# Antibody Fv edits at a helical site on a Maritalea DUF1801 protein

A lysine projects from a helix of the target, a DUF1801 domain-containing protein from Maritalea. In the starting antibody Fv, a tryptophan, an aspartate and a tyrosine converge on it. Structures and binding effects here are model predictions, and experiments might show otherwise.

Target: MSVVQTLILKIKAKTHLSDIIDQKIGEYQTAHRDVLCQLRALIHQVGANTAGCGQIVEALKWNQISFLTQKPKSGTTIRFDKNSSGTISLYVNCNTSLIERFRHHYPKDFTYIGTREVVLPADLSVVKTELAHMIAMALTYHQNKRNQI

Starting design: VH: EVQLQESGPSLVKPSQTLSLTCSVTGDSRSFKFWSWIRKFPGNKLEYMGYIFLNGNTYYHPSLKSRISITRDTSKNQHYLQLSSVTTEDTATYYCANWDGDYWGEGTLVTVSA VL: DIVLTQSPATLSVTPGDSVSLSCRASQSIYQVLHWYQQKSHESPRLLIKYASIRASGIPSRFSGSGSGTDFTLSINSVETEDFGMYFCQQDYKGPYTFGGGTKLEIK

Modelled complex:
Amino acid sequence: MSVVQTLILKIKAKTHLSDIIDQKIGEYQTAHRDVLCQLRALIHQVGANTAGCGQIVEALKWNQISFLTQKPKSGTTIRFDKNSSGTISLYVNCNTSLIERFRHHYPKDFTYIGTREVVLPADLSVVKTELAHMIAMALTYHQNKRNQI
Amino acid sequence: EVQLQESGPSLVKPSQTLSLTCSVTGDSRSFKFWSWIRKFPGNKLEYMGYIFLNGNTYYHPSLKSRISITRDTSKNQHYLQLSSVTTEDTATYYCANWDGDYWGEGTLVTVSA
Amino acid sequence: DIVLTQSPATLSVTPGDSVSLSCRASQSIYQVLHWYQQKSHESPRLLIKYASIRASGIPSRFSGSGSGTDFTLSINSVETEDFGMYFCQQDYKGPYTFGGGTKLEIK
Repeated sequence: MSVVQTLILKIKAKTHLSDIIDQKIGEYQTAHRDVLCQLRALIHQVGANTAGCGQIVEALKWNQISFLTQKPKSGTTIRFDKNSSGTISLYVNCNTSLIERFRHHYPKDFTYIGTREVVLPADLSVVKTELAHMIAMALTYHQNKRNQI
Repeated sequence: EVQLQESGPSLVKPSQTLSLTCSVTGDSRSFKFWSWIRKFPGNKLEYMGYIFLNGNTYYHPSLKSRISITRDTSKNQHYLQLSSVTTEDTATYYCANWDGDYWGEGTLVTVSA
Repeated sequence: DIVLTQSPATLSVTPGDSVSLSCRASQSIYQVLHWYQQKSHESPRLLIKYASIRASGIPSRFSGSGSGTDFTLSINSVETEDFGMYFCQQDYKGPYTFGGGTKLEIK
């Protein structure tokens, strides 16, 4: 396999992953698609403006749109999917203290279910600043863990 | 309905401090991120900076030594101060929310001797 | 700094024409690009947010596309009220920047 063929495969692999997320978003109802597109953009925006955040990597985990950090692995995985209430939820790893911290900072802005779920409103504009802060905490969870007690 | 309105002097002398106020009316509780933008003669726009609800600020690096953005949440106002102005600071100044859905009407500030 | 380069600088068209305006970023900004319209003596008006999402109240003849570094604003069947300046803007990474603008004018 030539160097050129290797580069083509790397480009196609990156494009294919991006296409997979676009295709996955396309499987949702129209109202959910707009919310998911906004969340996808917000993840990248917050990551770029948060000190210590690693590179954002998009993936499907358990058939859910997922965002990971690498180089460094600064935070925990964030996932989005529709919920039973007809909106979109944000999910984090249940072994983190993130839901407890979110509830402490924003007790009235969101509904929290268990130790891994934040129910988002249909209109993100009303909570965008709070959501951006929560995303930043998740994306730097491993970097800031020692400083957050 | 939310409305934003800039106020302050229209003429400032070189070396002085430019001070502007953005007043927000309507349901401003949904706006937790307030920005200042200016438009120079010749249609060039510059994002000057913003302030978050928690008081954190961002300033354009070229302005960082001269700019201050502050707020008074009890008055639904936020403020721009730009020190040591020159004629190159002549512009129309706008305040806006983070989403860019709402902009003030803009106020022309001329810096002239 | 992330530079946004808009082309063409001026676009002269007849009402009813369909047009595309280009914005190119100096590095990837993913989908974190917004389009504004500014008519003479008016404040900027948000048209498209996050590359492709129409802002509230914006007619369907406006659409946006692109990701990464290459972005397009399309106006299907230009109306007389559409003439004016169009700016792209990124707030992906500070310093946040605007493009130089495209003037849409009557032919």

That lysine is target Lys128. The heavy chain covers the stretch from Lys128 to Glu130, while the light chain mainly follows the target helix bearing Gln38, Ala41, His44 and Gln45. Numbering is sequential along each chain and follows no antibody scheme. Each step edits the best design so far and is compared with it.

## The charged pairs and the neighbouring helix

In step 1, arginine in place of heavy-chain Lys32 (CDR-H1) is predicted to be severely damaging. The lysine lies against target Glu130 and forms a salt bridge with it, whereas the variant has no reliable placement. Arginine keeps the charge, so its longer, broader end may be the difficulty.

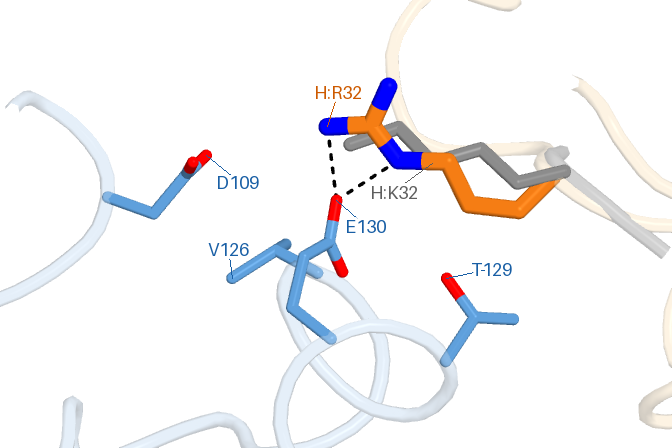
Arginine (orange) in place of heavy-chain Lys32 (gray), with target Asp109, Val126, Thr129 and Glu130 in blue. Only one of the repeated predictions is pictured each time, with dashes for its possible hydrogen bonds; some don't hold up in repeat predictions, and the text doesn't count them.

Step 2 puts isoleucine in place of light-chain Val32 (CDR-L1), and the modelled interaction gets much weaker. Valine rests against target Ala41 and Gln45. One extra carbon leaves the binding arrangement uncertain, suggesting a position sensitive to shape.

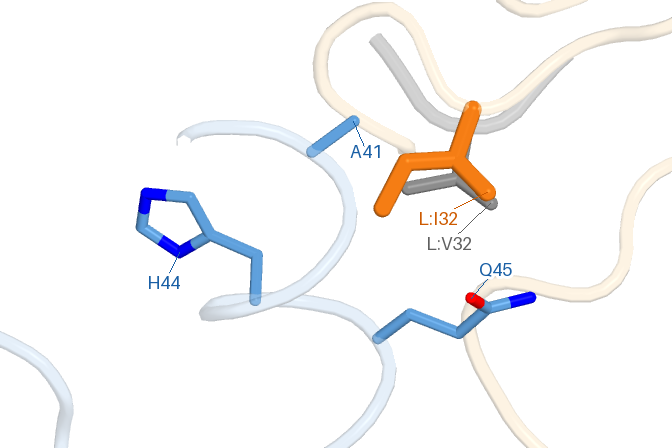
Isoleucine in place of light-chain Val32, with target Ala41, His44 and Gln45.

Glutamine in place of heavy-chain Asp99 (CDR-H3), in step 3, is expected to reduce affinity sharply. Aspartate forms a salt bridge with target Lys128, which a neutral amide cannot reproduce. No dependable complex emerges, plausibly because that charge pair is gone.

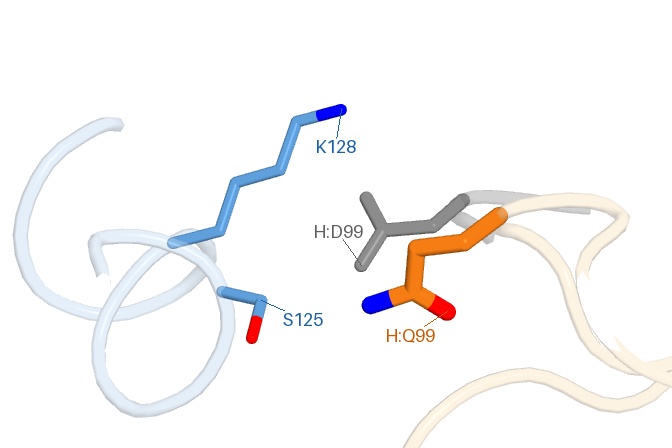
Glutamine in place of heavy-chain Asp99, with target Ser125 and Lys128.

With serine in place of light-chain Tyr50 (CDR-L2), step 4 comes out far behind in the prediction. Tyrosine covers target Gln38 and Ala41 and hydrogen-bonds to Lys128. The variant cannot be placed with confidence, and serine is probably too small to cover the same surface.

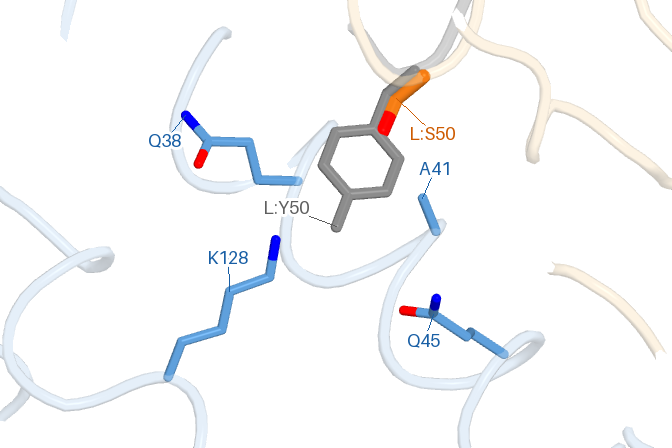
Serine in place of light-chain Tyr50, laid onto the earlier design's pose, with target Gln38, Ala41, Gln45 and Lys128.

Step 5, leucine in place of light-chain Val32, is predicted to be damaging. Leucine still touches target Ala41 and Gln45, but heavy-chain Lys32 loses its packing against target Glu130. The different shape may shift the whole Fv a little. The starting design remains the best design so far.

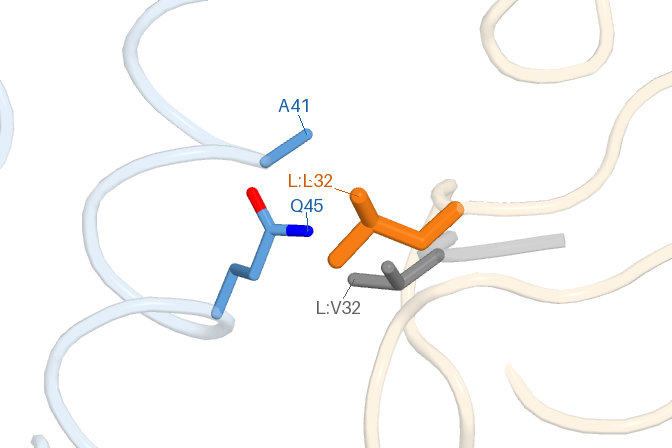
Leucine in place of light-chain Val32, with target Ala41 and Gln45.

## CDR-H2 and the edges of the site

In step 6, phenylalanine in place of heavy-chain Asn54 (CDR-H2) is expected to enhance affinity. Asparagine has no consistent partner, while the ring reaches target His133, probably adding buried surface. Heavy-chain Trp98 and Asp99 gain packing against target Ala132 and Lys128, respectively. Light-chain Tyr50 gains a hydrogen bond to target Gln45, although light-chain Val32 leaves target Ala41. Phe54 is carried forward.

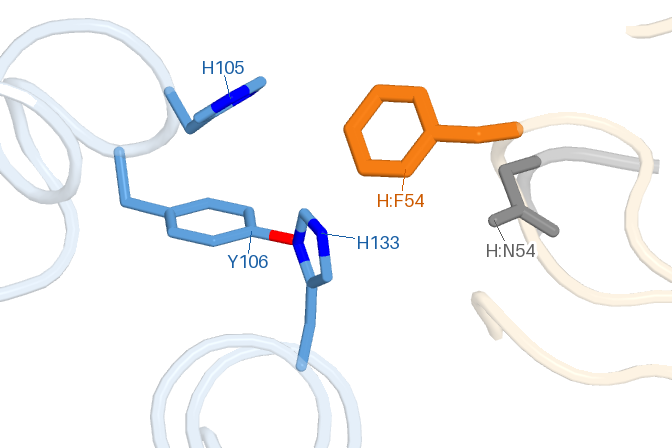
Phenylalanine in place of heavy-chain Asn54, with target His105, Tyr106 and His133.

The modelled interaction gets weaker in step 7, with leucine in place of heavy-chain Phe54. Leucine does not hold the contact with target His133, and heavy-chain Lys32 and Asp99 lose packing against their charged partners, though light-chain Val32 regains target Ala41. Hydrophobicity alone seems insufficient without the reach and flat face of a ring.

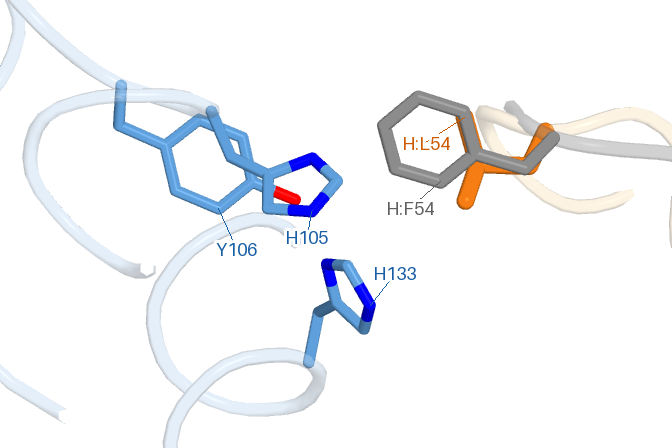
Leucine in place of heavy-chain Phe54, with target His105, Tyr106 and His133.

Arginine in place of light-chain Ile53 (CDR-L2) puts step 8 far behind in the prediction. Isoleucine sits against target Asp34 and Gln38. Arginine could in principle pair with the aspartate, yet the model finds no convincing complex. Compact packing may matter more here than a complementary charge.

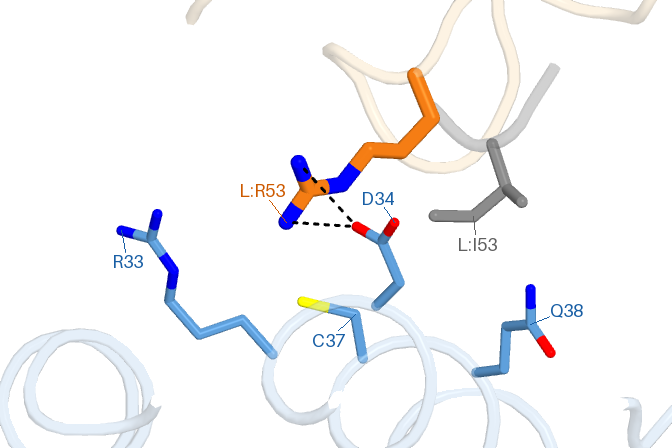
Arginine in place of light-chain Ile53, with target Arg33, Asp34, Cys37 and Gln38.

Step 9 places glutamate at light-chain Tyr92 (CDR-L3) and is predicted to be highly damaging. The tyrosine ring lies over target His44 and Ala48, with a backbone hydrogen bond linking this position to target Asn49. The variant's placement is unresolved, and a charged carboxylate is probably a poor cover for that patch.

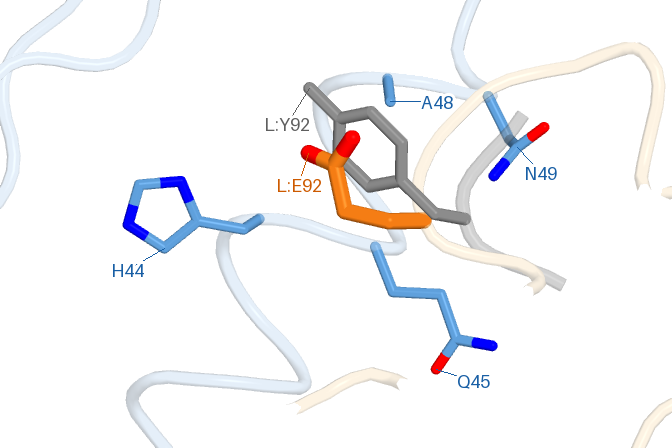
Glutamate in place of light-chain Tyr92, with target His44, Gln45, Ala48 and Asn49.

## CDR-H1, CDR-H2 and CDR-L1

Step 10 combines histidine in place of heavy-chain Leu53 (CDR-H2) with asparagine in place of light-chain Val32, and the modelled interaction gets stronger. Leu53 has no lasting contact, whereas histidine hydrogen-bonds to target Tyr106 and touches Thr129. Val32 meets target Gln45, whereas asparagine lies against Ala41 and hydrogen-bonds to its backbone.

Elsewhere, heavy-chain Trp98 reaches target Leu42, and light-chain Gly94 gains a backbone hydrogen bond to target Asn49. Light-chain Tyr50 loses target Gln45, and heavy-chain Asp99 loses its packing against target Lys128. Both edits are carried forward, and their contributions cannot be separated.

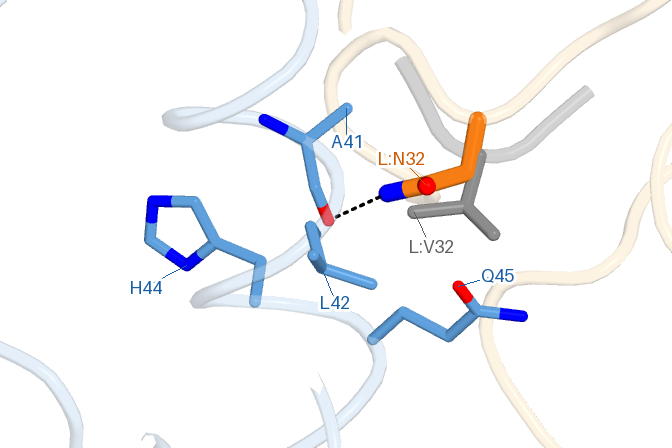
Asparagine in place of light-chain Val32, with target Ala41, Leu42, His44 and Gln45.

Methionine in place of heavy-chain Phe33 (CDR-H1), in step 11, is expected to reduce affinity. Either residue only grazes target Thr129, so direct contacts do not explain the result. Heavy-chain Trp98 loses target Leu42, suggesting that the ring may help support the neighbouring loop.

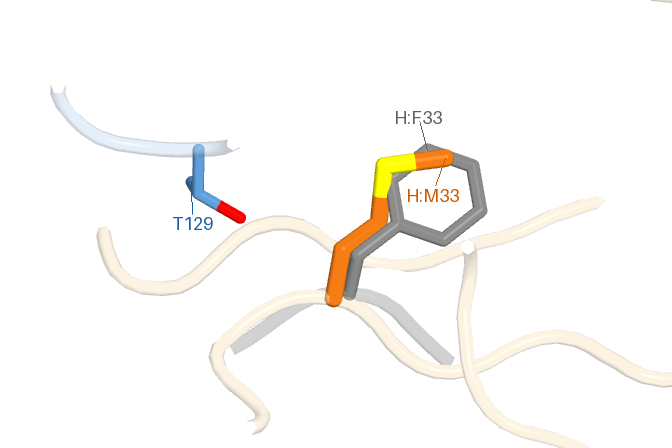
Methionine in place of heavy-chain Phe33, with target Thr129.

Step 12 restores asparagine in place of heavy-chain Phe54, and the modelled interaction gets far weaker. The contact with target His133 disappears, heavy-chain Trp98 loses target Leu42 and Ala132, and light-chain Asp91 loses a hydrogen bond to target Gln45. The ring appears to steady the interface well beyond its own contact.

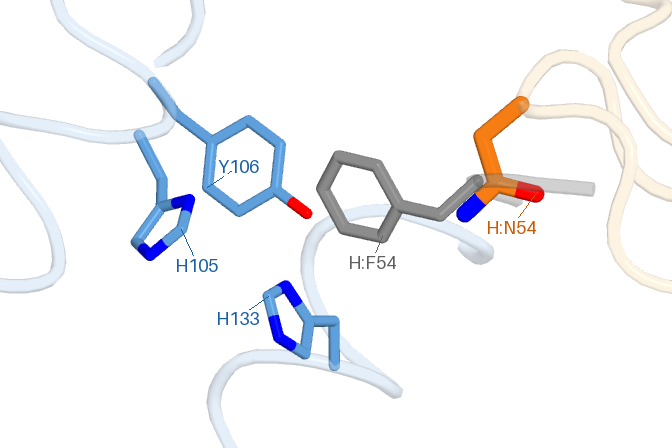
Asparagine in place of heavy-chain Phe54, with target His105, Tyr106 and His133.

In step 13, aspartate in place of light-chain Tyr30 (CDR-L1) is expected to reduce affinity greatly. Tyrosine leans against target His44, and the variant settles into no trustworthy arrangement. A short acid probably cannot replace the broad ring contact.

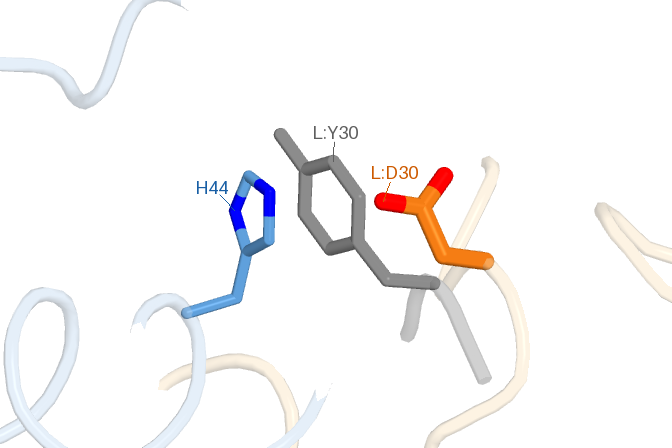
Aspartate in place of light-chain Tyr30, with target His44.

## The light-chain loops and CDR-H3

Isoleucine in place of light-chain Tyr50 brings step 14 out ahead in the prediction. It keeps the contacts with target Gln38 and Ala41 but gives up the hydrogen bond to Lys128, while light-chain Ile53 loses target Gln38. These contacts do not explain the gain. Alongside the serine result, they suggest that nonpolar bulk matters more than the hydroxyl. Ile50 is carried forward.

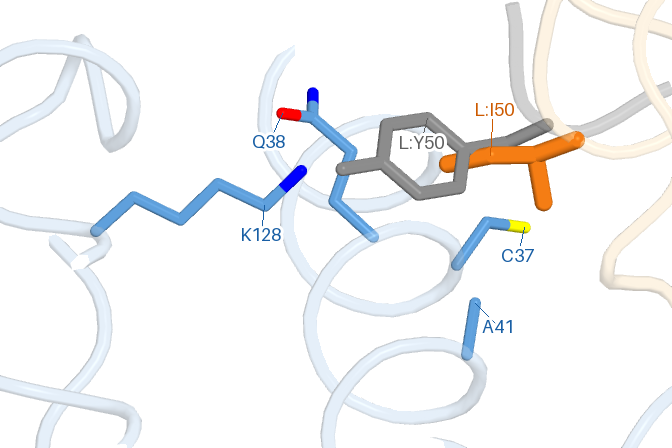
Isoleucine in place of light-chain Tyr50, with target Cys37, Gln38, Ala41 and Lys128.

Step 15, leucine in place of light-chain Gly94 (CDR-L3), is predicted to be advantageous. The backbone hydrogen bond to target Asn49 persists, and the new side chain also rests against that residue. Leucine probably adds contact surface and may stiffen the loop. It joins the best design so far.

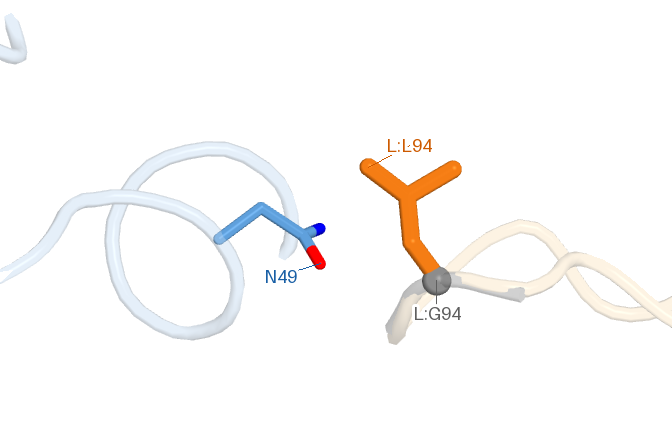
Leucine in place of light-chain Gly94, with target Asn49.

With valine in place of heavy-chain Asp99 in step 16, the modelled interaction gets weaker. Valine touches target Lys128 but cannot form the salt bridge. As with glutamine, the missing negative charge is the likely cause.

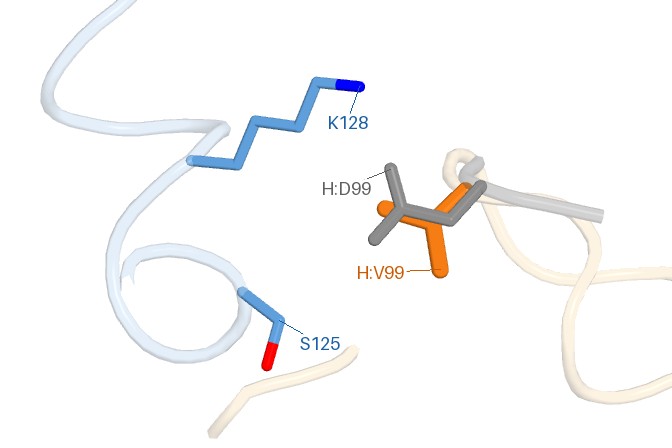
Valine in place of heavy-chain Asp99, with target Ser125 and Lys128.

Threonine in place of light-chain Asn32, in step 17, is predicted to be very damaging. Asparagine lies against target Ala41 and hydrogen-bonds to its backbone, while the threonine variant yields no credible complex. Polarity alone seems inadequate, perhaps because the shorter side chain cannot reach the same backbone group.

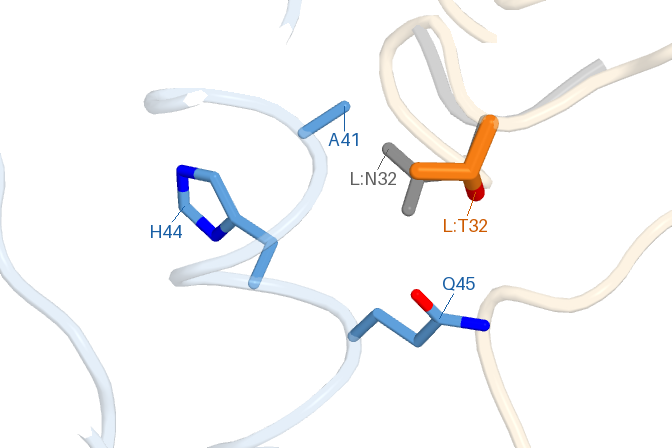
Threonine in place of light-chain Asn32, with target Ala41, His44 and Gln45.

## The resulting interface

The best design overall is that of step 15. It carries heavy-chain His53 and Phe54 and light-chain Asn32, Ile50 and Leu94, and comes out far ahead of the start in the prediction, with a confidently modelled interface.

Final design: VH: EVQLQESGPSLVKPSQTLSLTCSVTGDSRSFKFWSWIRKFPGNKLEYMGYIFHFGNTYYHPSLKSRISITRDTSKNQHYLQLSSVTTEDTATYYCANWDGDYWGEGTLVTVSA VL: DIVLTQSPATLSVTPGDSVSLSCRASQSIYQNLHWYQQKSHESPRLLIKIASIRASGIPSRFSGSGSGTDFTLSINSVETEDFGMYFCQQDYKLPYTFGGGTKLEIK

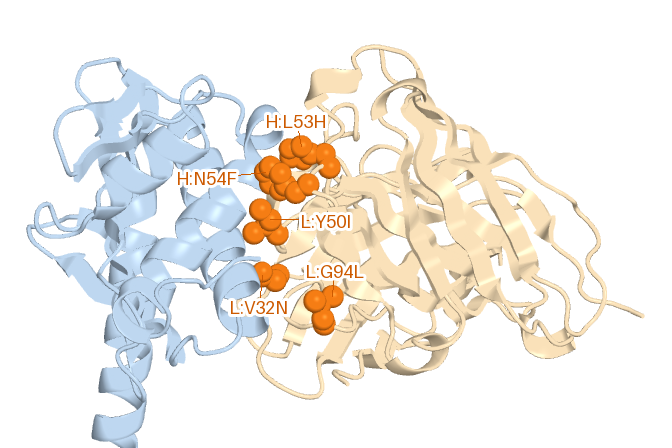
The final complex, with the target pale blue, the binder pale orange and side chains that differ from the start as orange spheres.

On the heavy chain, the predictions favor an acid at position 99 for target Lys128 and lysine at 32 for target Glu130. They also favor an aromatic ring at 54, which in the final model meets target Tyr106 rather than His133. Heavy-chain His53, introduced only in a pair, rests against target Thr129. Heavy-chain Trp98, never edited, spans both target helices, from Leu42 and Gln45 to Lys128, Thr129 and Ala132.

On the light chain, the predictions favor rings at 30 and 92 around target His44, asparagine at 32 for the backbone of target Ala41, isoleucine at 50 and 53 along target Asp34 to Ala41, and leucine at 94 against target Asn49. Light-chain Asp91 and Tyr96, both unedited, hydrogen-bond to target Gln45.

The predictions argue against neutralizing heavy-chain Asp99, removing the rings at heavy-chain 33 or 54, placing charges at light-chain 30, 53 or 92, and shrinking light-chain 50 to serine. Even conservative edits at position 32 of either chain are predicted to be costly, so this target appears to want a close match of shape as well as chemistry.